The target was the ribosomal silencing factor RsfS from Bacillota.

Target sequence: MQEREILTLVAKAADDKRAEDVIALNMQGVSLVADYFVICHGNSDKQVQAIAREIKEKAHENELNVKRIEGLEEARWVLVDLGDVVAHIFHKDERDYYKLERLWGDAPHVDLSEVL

Starting binder: DEEGSASARFARMRAFLRYYFLSRERWRAEPESEDELAEIVRFRREARELWLQVVLRPPPGLDEEKAERLLRRALREGGEEALRELRELYRRAQ

The predicted pose of the binder on its target:
């Protein structure tokens, strides 16, 4: 599965669990570690966990390797690492605190309007 | 906690992003030239990338506590020497 298809899968999985403000950053030419970041948030610990678990389930259904999941129990900032795509699922109260998308503000955004 | 390393790395990642953001605020004095601006931008990009490599793709032999301290020092103080030490620590651990 190509990295753009993985990105689409992740964004759709997050949206299926009603993740808010789902954005994707094109990390190609910005980082050698991953091709895309997906950043979103949930409004509760349970929603954050549901989003992260849905991404994991959809990844497994498509035979993708989930390299790591971090922060799932705390549900304040969950990282789901699929290699080419890394998903960041924040609790709404933590997203503005870290401002992760500003840290990579030089990365172009991917238009998700036809995916979501 | 068996490899508390996964949880510890994520906690350090959160702490690092806070320090990175704060360090950026301390360097918000306007650069005096385009060359100085370019140096600041290059340094932050290199530190940001090295941090991703350390956190997301750590080699098994990496001294993670030392790596975190070096990265925090490099970003807080704007010190290329700390960044070079971190890069070498990562290289030797591969």
């Amino acid at each position: 599965m190509q990295e753009r298809e993985i990105l689409t899968l992740v964004a759709k999985a997050a949206d299926d669990k009603r993740a808010e403000d789902v954005i994707a950053l094109n990390m190609q030419g910005v980082s050698l570690v991953a091709d895309y970041f997906v950043i979103c948030h949930g409004n509760s610990d349970k929603q954050v966990q549901a989003i992260a678990r849905e991404i994991k389930e959809k990844a497994h259904e498509n035979e993708l390797n989930v390299k790591r999941i971090e922060g799932l129990e705390e549900a304040r900032w969950v990282l789901v690492d699929l290699g080419d795509v890394v998903a960041h699922i924040f609790h709404k109260d933590e997203r503005d605190y870290y401002k992760l998308e500003r840290l990579w503000g030089d990365a172009p955004h991917v238009d998700l309007s036809e995916v979501l | 906690d068996e490899e508390g390393s996964a949880s510890a790395r994520f906690a350090r990642m959160r702490a690092f992003l806070r320090y990175y953001f704060l360090s950026r605020e301390r360097w918000r004095a306007e650069p005096e030239s385009e060359d100085e601006l370019a140096e600041i931008v290059r340094f932050r990009r290199e530190a940001r990338e090295l941090w991703l490599q350390v956190v997301l793709r750590p080699p098994p032999g990496l001294d993670e506590e030392k790596a975190e301290r070096l990265l925090r020092r490099a970003l807080r103080e704007g010190g290329e020497e700390a960044l070079r030490e971190l890069r070498e620590l990562y290289r030797r651990a591969q």

All structures and binding changes here were computed predictions, and none was checked by experiment.

The first variant was Y20E+L52F. The binder's Y20, in helix 1, had rested against target L103, while L52, in helix 2, sat among target V33, F37 and W104. The pair scored below the starting design and had no reliable pose. A charge beside leucine or an oversized ring in the hydrophobic patch could have been responsible, but the two were not separated.

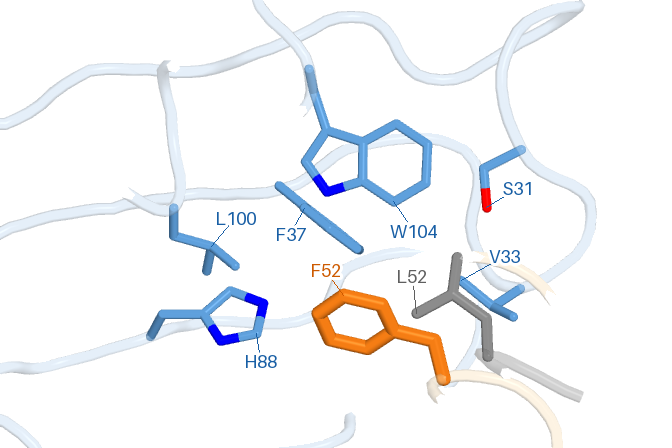
L52F near target V33, F37 and W104, with the old side chain gray, the new one orange and target residues blue. Here and below, any dashes link polar atoms that lie close in one sampled model; only those that persist from model to model count as bonds in the text.

F10R+R57Q changed a helix 1 ring that lay against target E70, W77 and L79, and a loop arginine near target R68 that salt-bridged to D81 and hydrogen-bonded to the V33 and G83 backbones. The combination was expected to hurt. Its placement was uncertain, though losing either the aromatic packing or the charge pair was a plausible cause.

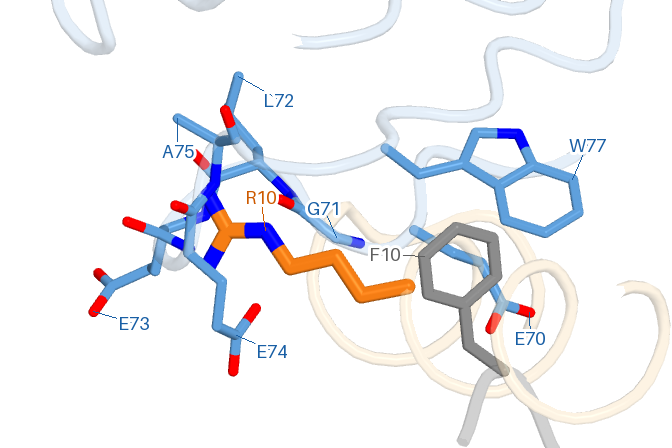
F10R beside target E70 and W77.

R18V shortened a helix 1 residue that leaned on target Y97 and Y98. This variant scored below the start, with no dependable binding geometry. Valine has less reach than arginine and no charge, but the contacts did not establish whether either mattered.

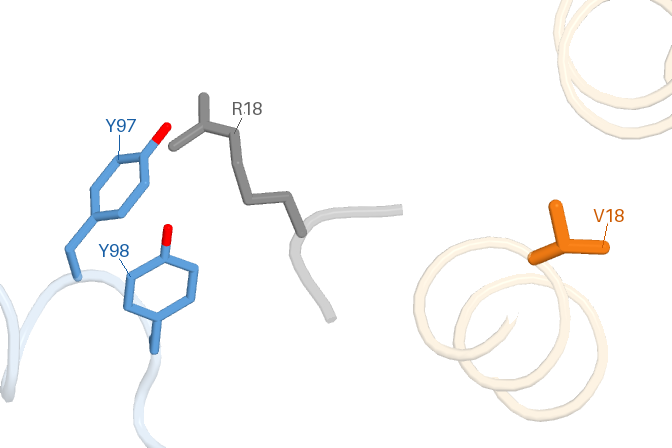
R18V next to target Y97 and Y98.

Next came F21Q+R48K. In helix 1, F21 had lain along target K99 and R102. In helix 2, R48 had touched target L103 and W104, hydrogen-bonded to the L103 backbone and paired with D106. These mutations were expected to hurt, and the complex could not be modelled with confidence. Glutamine offers less nonpolar surface, and lysine keeps the charge without arginine's spread of hydrogen-bond donors, so either might have cost something.

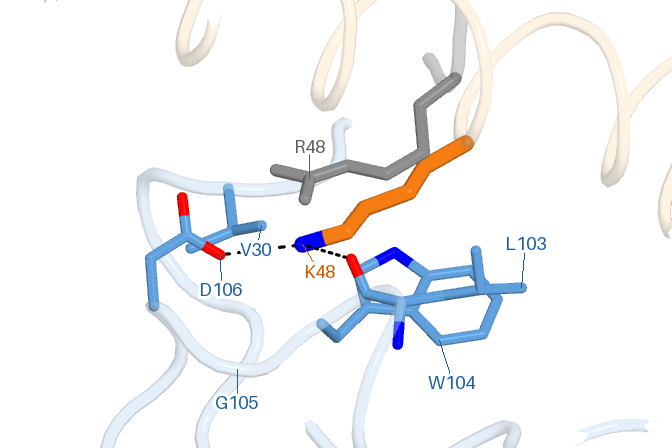
R48K with target L103, W104 and D106.

R14N+L56Y also altered both helices. Binder R14 had contacted target W77 and Y98 and bonded to the W77 backbone, while L56 nestled against target V33 and L79 and made a backbone hydrogen bond to R68. The result scored below the start. No trustworthy pose emerged, but asparagine may have been too short, or tyrosine too bulky for the leucine's space.

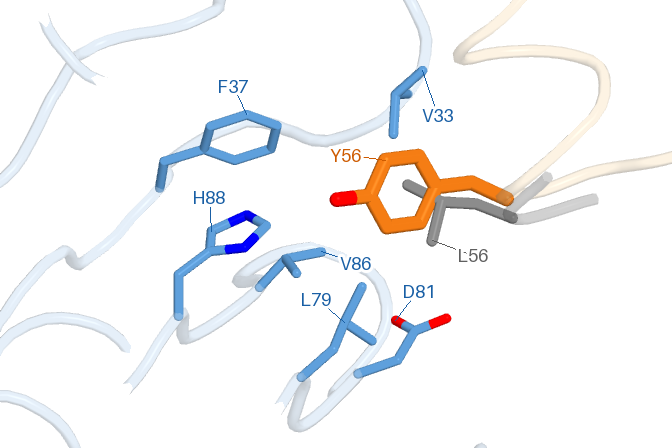
L56Y among target V33, L79 and D81.

In helix 1, R18Y+R24N replaced the arginine on target Y97 and Y98 and another with no consistent target partner. The starting design scored above this variant and remained the current lead. Tyrosine can in principle stack with other rings, but there was no clear pose to support that here.

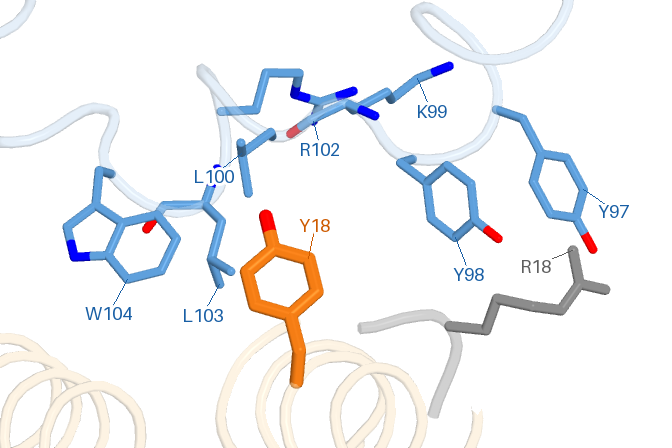
R18Y near target Y97 and Y98.

R18I put a branched hydrophobic residue in place of the same arginine on target Y97 and Y98. It was expected to hurt, and its contacts stayed unresolved. Taken with valine and tyrosine, this suggested that a more hydrophobic position 18 was not enough by itself.

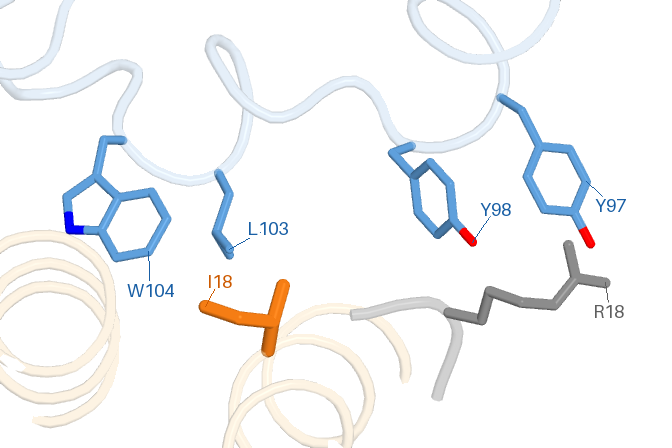
R18I alongside target Y97 and Y98.

R14A trimmed away the side chain that reached target Y98 and W77, including the latter's backbone. The variant scored below the start and lacked a convincing pose. Those contacts may have mattered, although the arginine could also have served the binder's own structure.

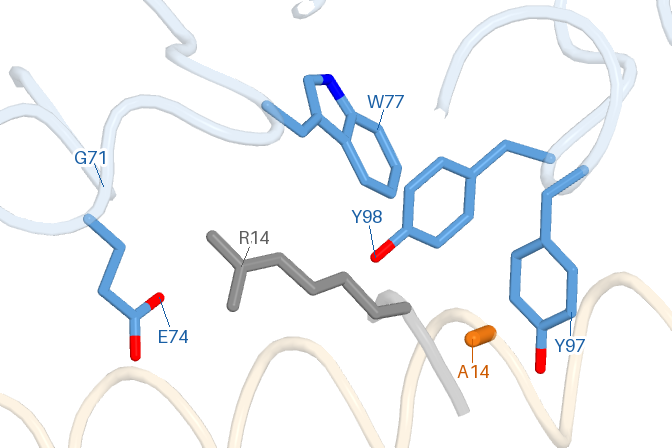
R14A near target W77 and Y98.

L17P placed proline in helix 1, where leucine had touched target W77 and L103. The mutation was expected to help, and this variant became the current lead. The binder shifted on the target: P17 kept W77 but lost L103, and binder W51 gained contact with W77. Proline usually strains a helix because it lacks a backbone NH, so a local distortion may have allowed a different fit around the target's tryptophan.

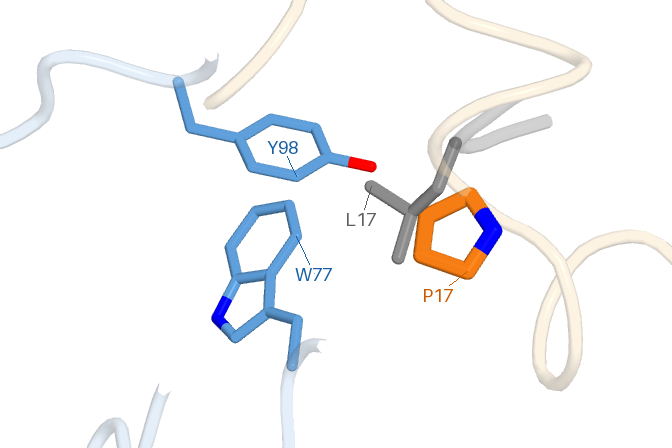
L17P beside target W77 and Y98.

On that background, W51M+P58E replaced the helix 2 tryptophan lying against target W77 and a loop proline touching target R68. It scored far below the current lead and could not be placed reliably. Glutamate might have paired with R68, but any such benefit was apparently outweighed by losing the large ring, the loop's rigidity or both.

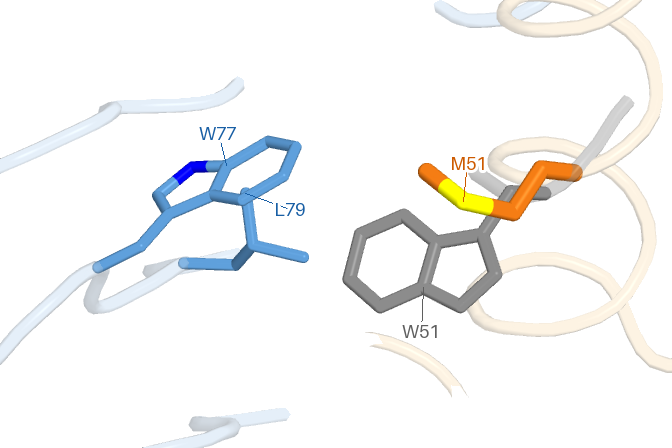
W51M with target W77 and L79.

R14A+W27R changed two helix 1 residues that had no persistent target contact in the shifted pose. Together they were expected to hurt badly, and no clear binding mode was found. Interface contacts did not explain this; an effect on the binder's fold was one possibility.

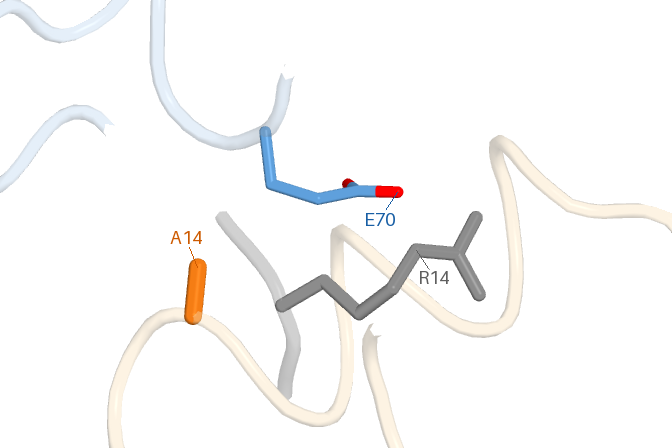
R14A near target E70.

W51A, on its own, removed the binder ring that met target W77. The current lead scored far above it. Although the new geometry was uncertain, this single mutation pointed to W51 itself as important, probably because a methyl group cannot replace an indole's broad packing surface.

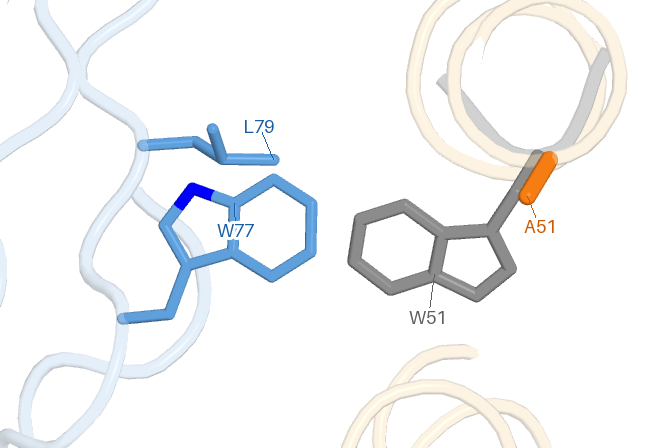
W51A beside target W77 and L79.

R18V was then made in the L17P background, where the arginine touched only target Y97. It scored far below the current lead, again without a credible pose. Proline at 17 had evidently not been enough to make valine acceptable.

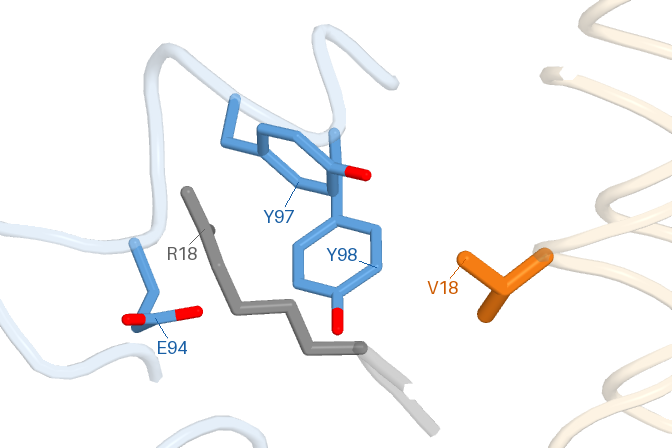
R18V near target E94, Y97 and Y98.

R18V+L22E combined that same replacement of the arginine on target Y97 with a mutation at a helix 1 leucine that had no regular target contact. This pair was expected to help greatly, and both mutations joined L17P in the current lead. V18 packed against both Y97 and Y98, while E22 still had no stable partner on the target. Since L22E was the only difference from the preceding variant, it accounted for the turnaround in this background, though it was never tried without V18. Its contacts gave no explanation. Perhaps glutamate changed how helix 1 settled, or offset the binder's nearby positive charges.

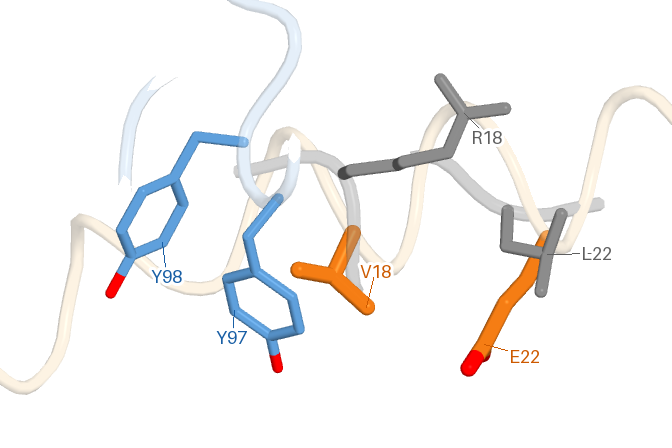
R18V+L22E, shown with target Y97 and Y98.

E3A+W51L followed. Binder E3, early in helix 1, had only grazed target I69, whereas W51 now sat against target W77, L100 and L103. The variant scored far below the current lead. Neither new residue held a target contact, and binder L56 lost its packing against target D81 and V86. Given the W51A result, the missing tryptophan was the likelier cause, although E3A could have contributed.

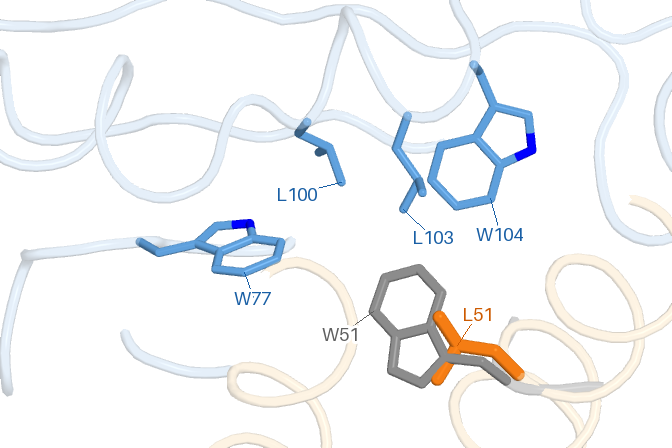
W51L among target W77, L100 and L103.

V55R introduced a long, charged side chain in helix 2, where valine had lightly brushed target R68 and L79. It was expected to hurt considerably and gave no well-defined pose. Crowding, or repulsion from R68, was a reasonable guess.

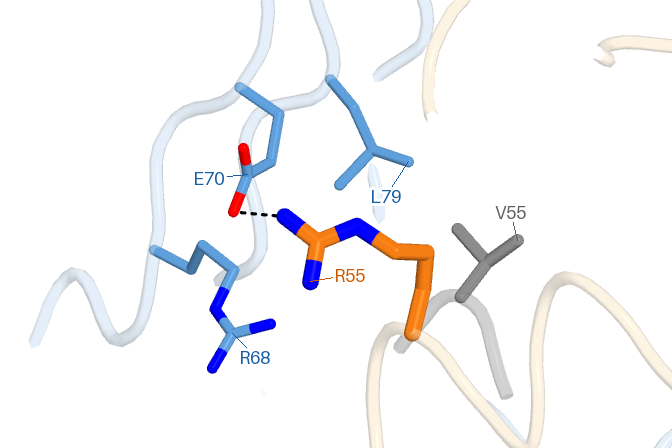
V55R near target R68, E70 and L79.

E49D+V55R paired that mutation beside target R68 and L79 with a shorter acid in helix 2, where E49 had packed against target S31 and hydrogen-bonded to both S31 and the L32 backbone. This scored far below the current lead. D49 kept only the S31 hydrogen bond. R55 formed a salt bridge with target E70 and a backbone hydrogen bond to R68, but binder L56 lost its own backbone bond to R68. The new charge pair apparently could not make up for the disruption, and the cost of E49D alone remained unknown.

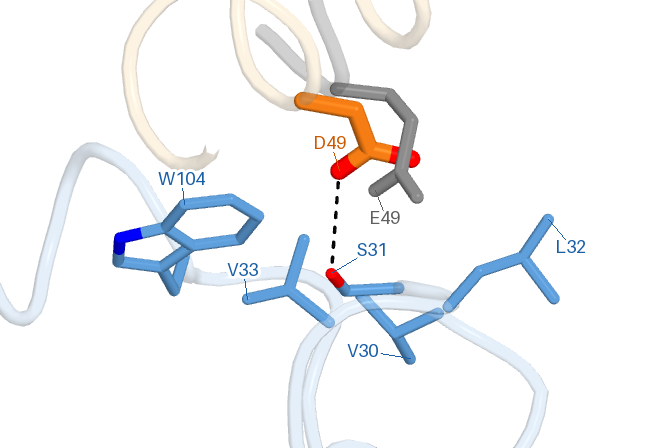
E49D beside target S31 and L32.

The best design overall carried L17P+R18V+L22E, scored far above the start and had a confidently predicted interface.

Final binder: DEEGSASARFARMRAFPVYYFESRERWRAEPESEDELAEIVRFRREARELWLQVVLRPPPGLDEEKAERLLRRALREGGEEALRELRELYRRAQ

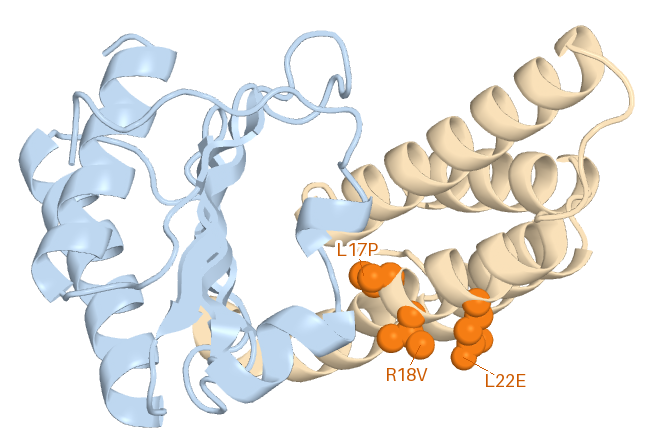
The whole final complex, with the target pale blue, the binder pale orange and the side chains of L17P+R18V+L22E as orange spheres.

The predictions favored a binder that covered the target's hydrophobic surface with both helices. The clearest preference was for tryptophan at binder position 51, against target W77, L100 and L103. Beside it, leucines at 52 and 56 covered the patch around target V33, F37, L79 and W104. Helix 1 supplied aromatic residues, with F10 on target W77 and L79, and Y20 and F21 on L103. Proline at 17 met W77 and L103 in the final model, while valine at 18, on Y97 and Y98, was favored only with glutamate at 22.

Around that core, the preferred design kept long charged side chains: binder R45 and R48 for target D106, R57 for D81, and E49 for S31 and the L32 backbone. Support for many retained residues came only from modelled contacts or paired mutations, so their individual weight was uncertain. The predictions argued against shrinking W51, putting arginine at 55, shortening R14 or making position 18 hydrophobic in isolation, and against assuming that a position without target contacts was free to change.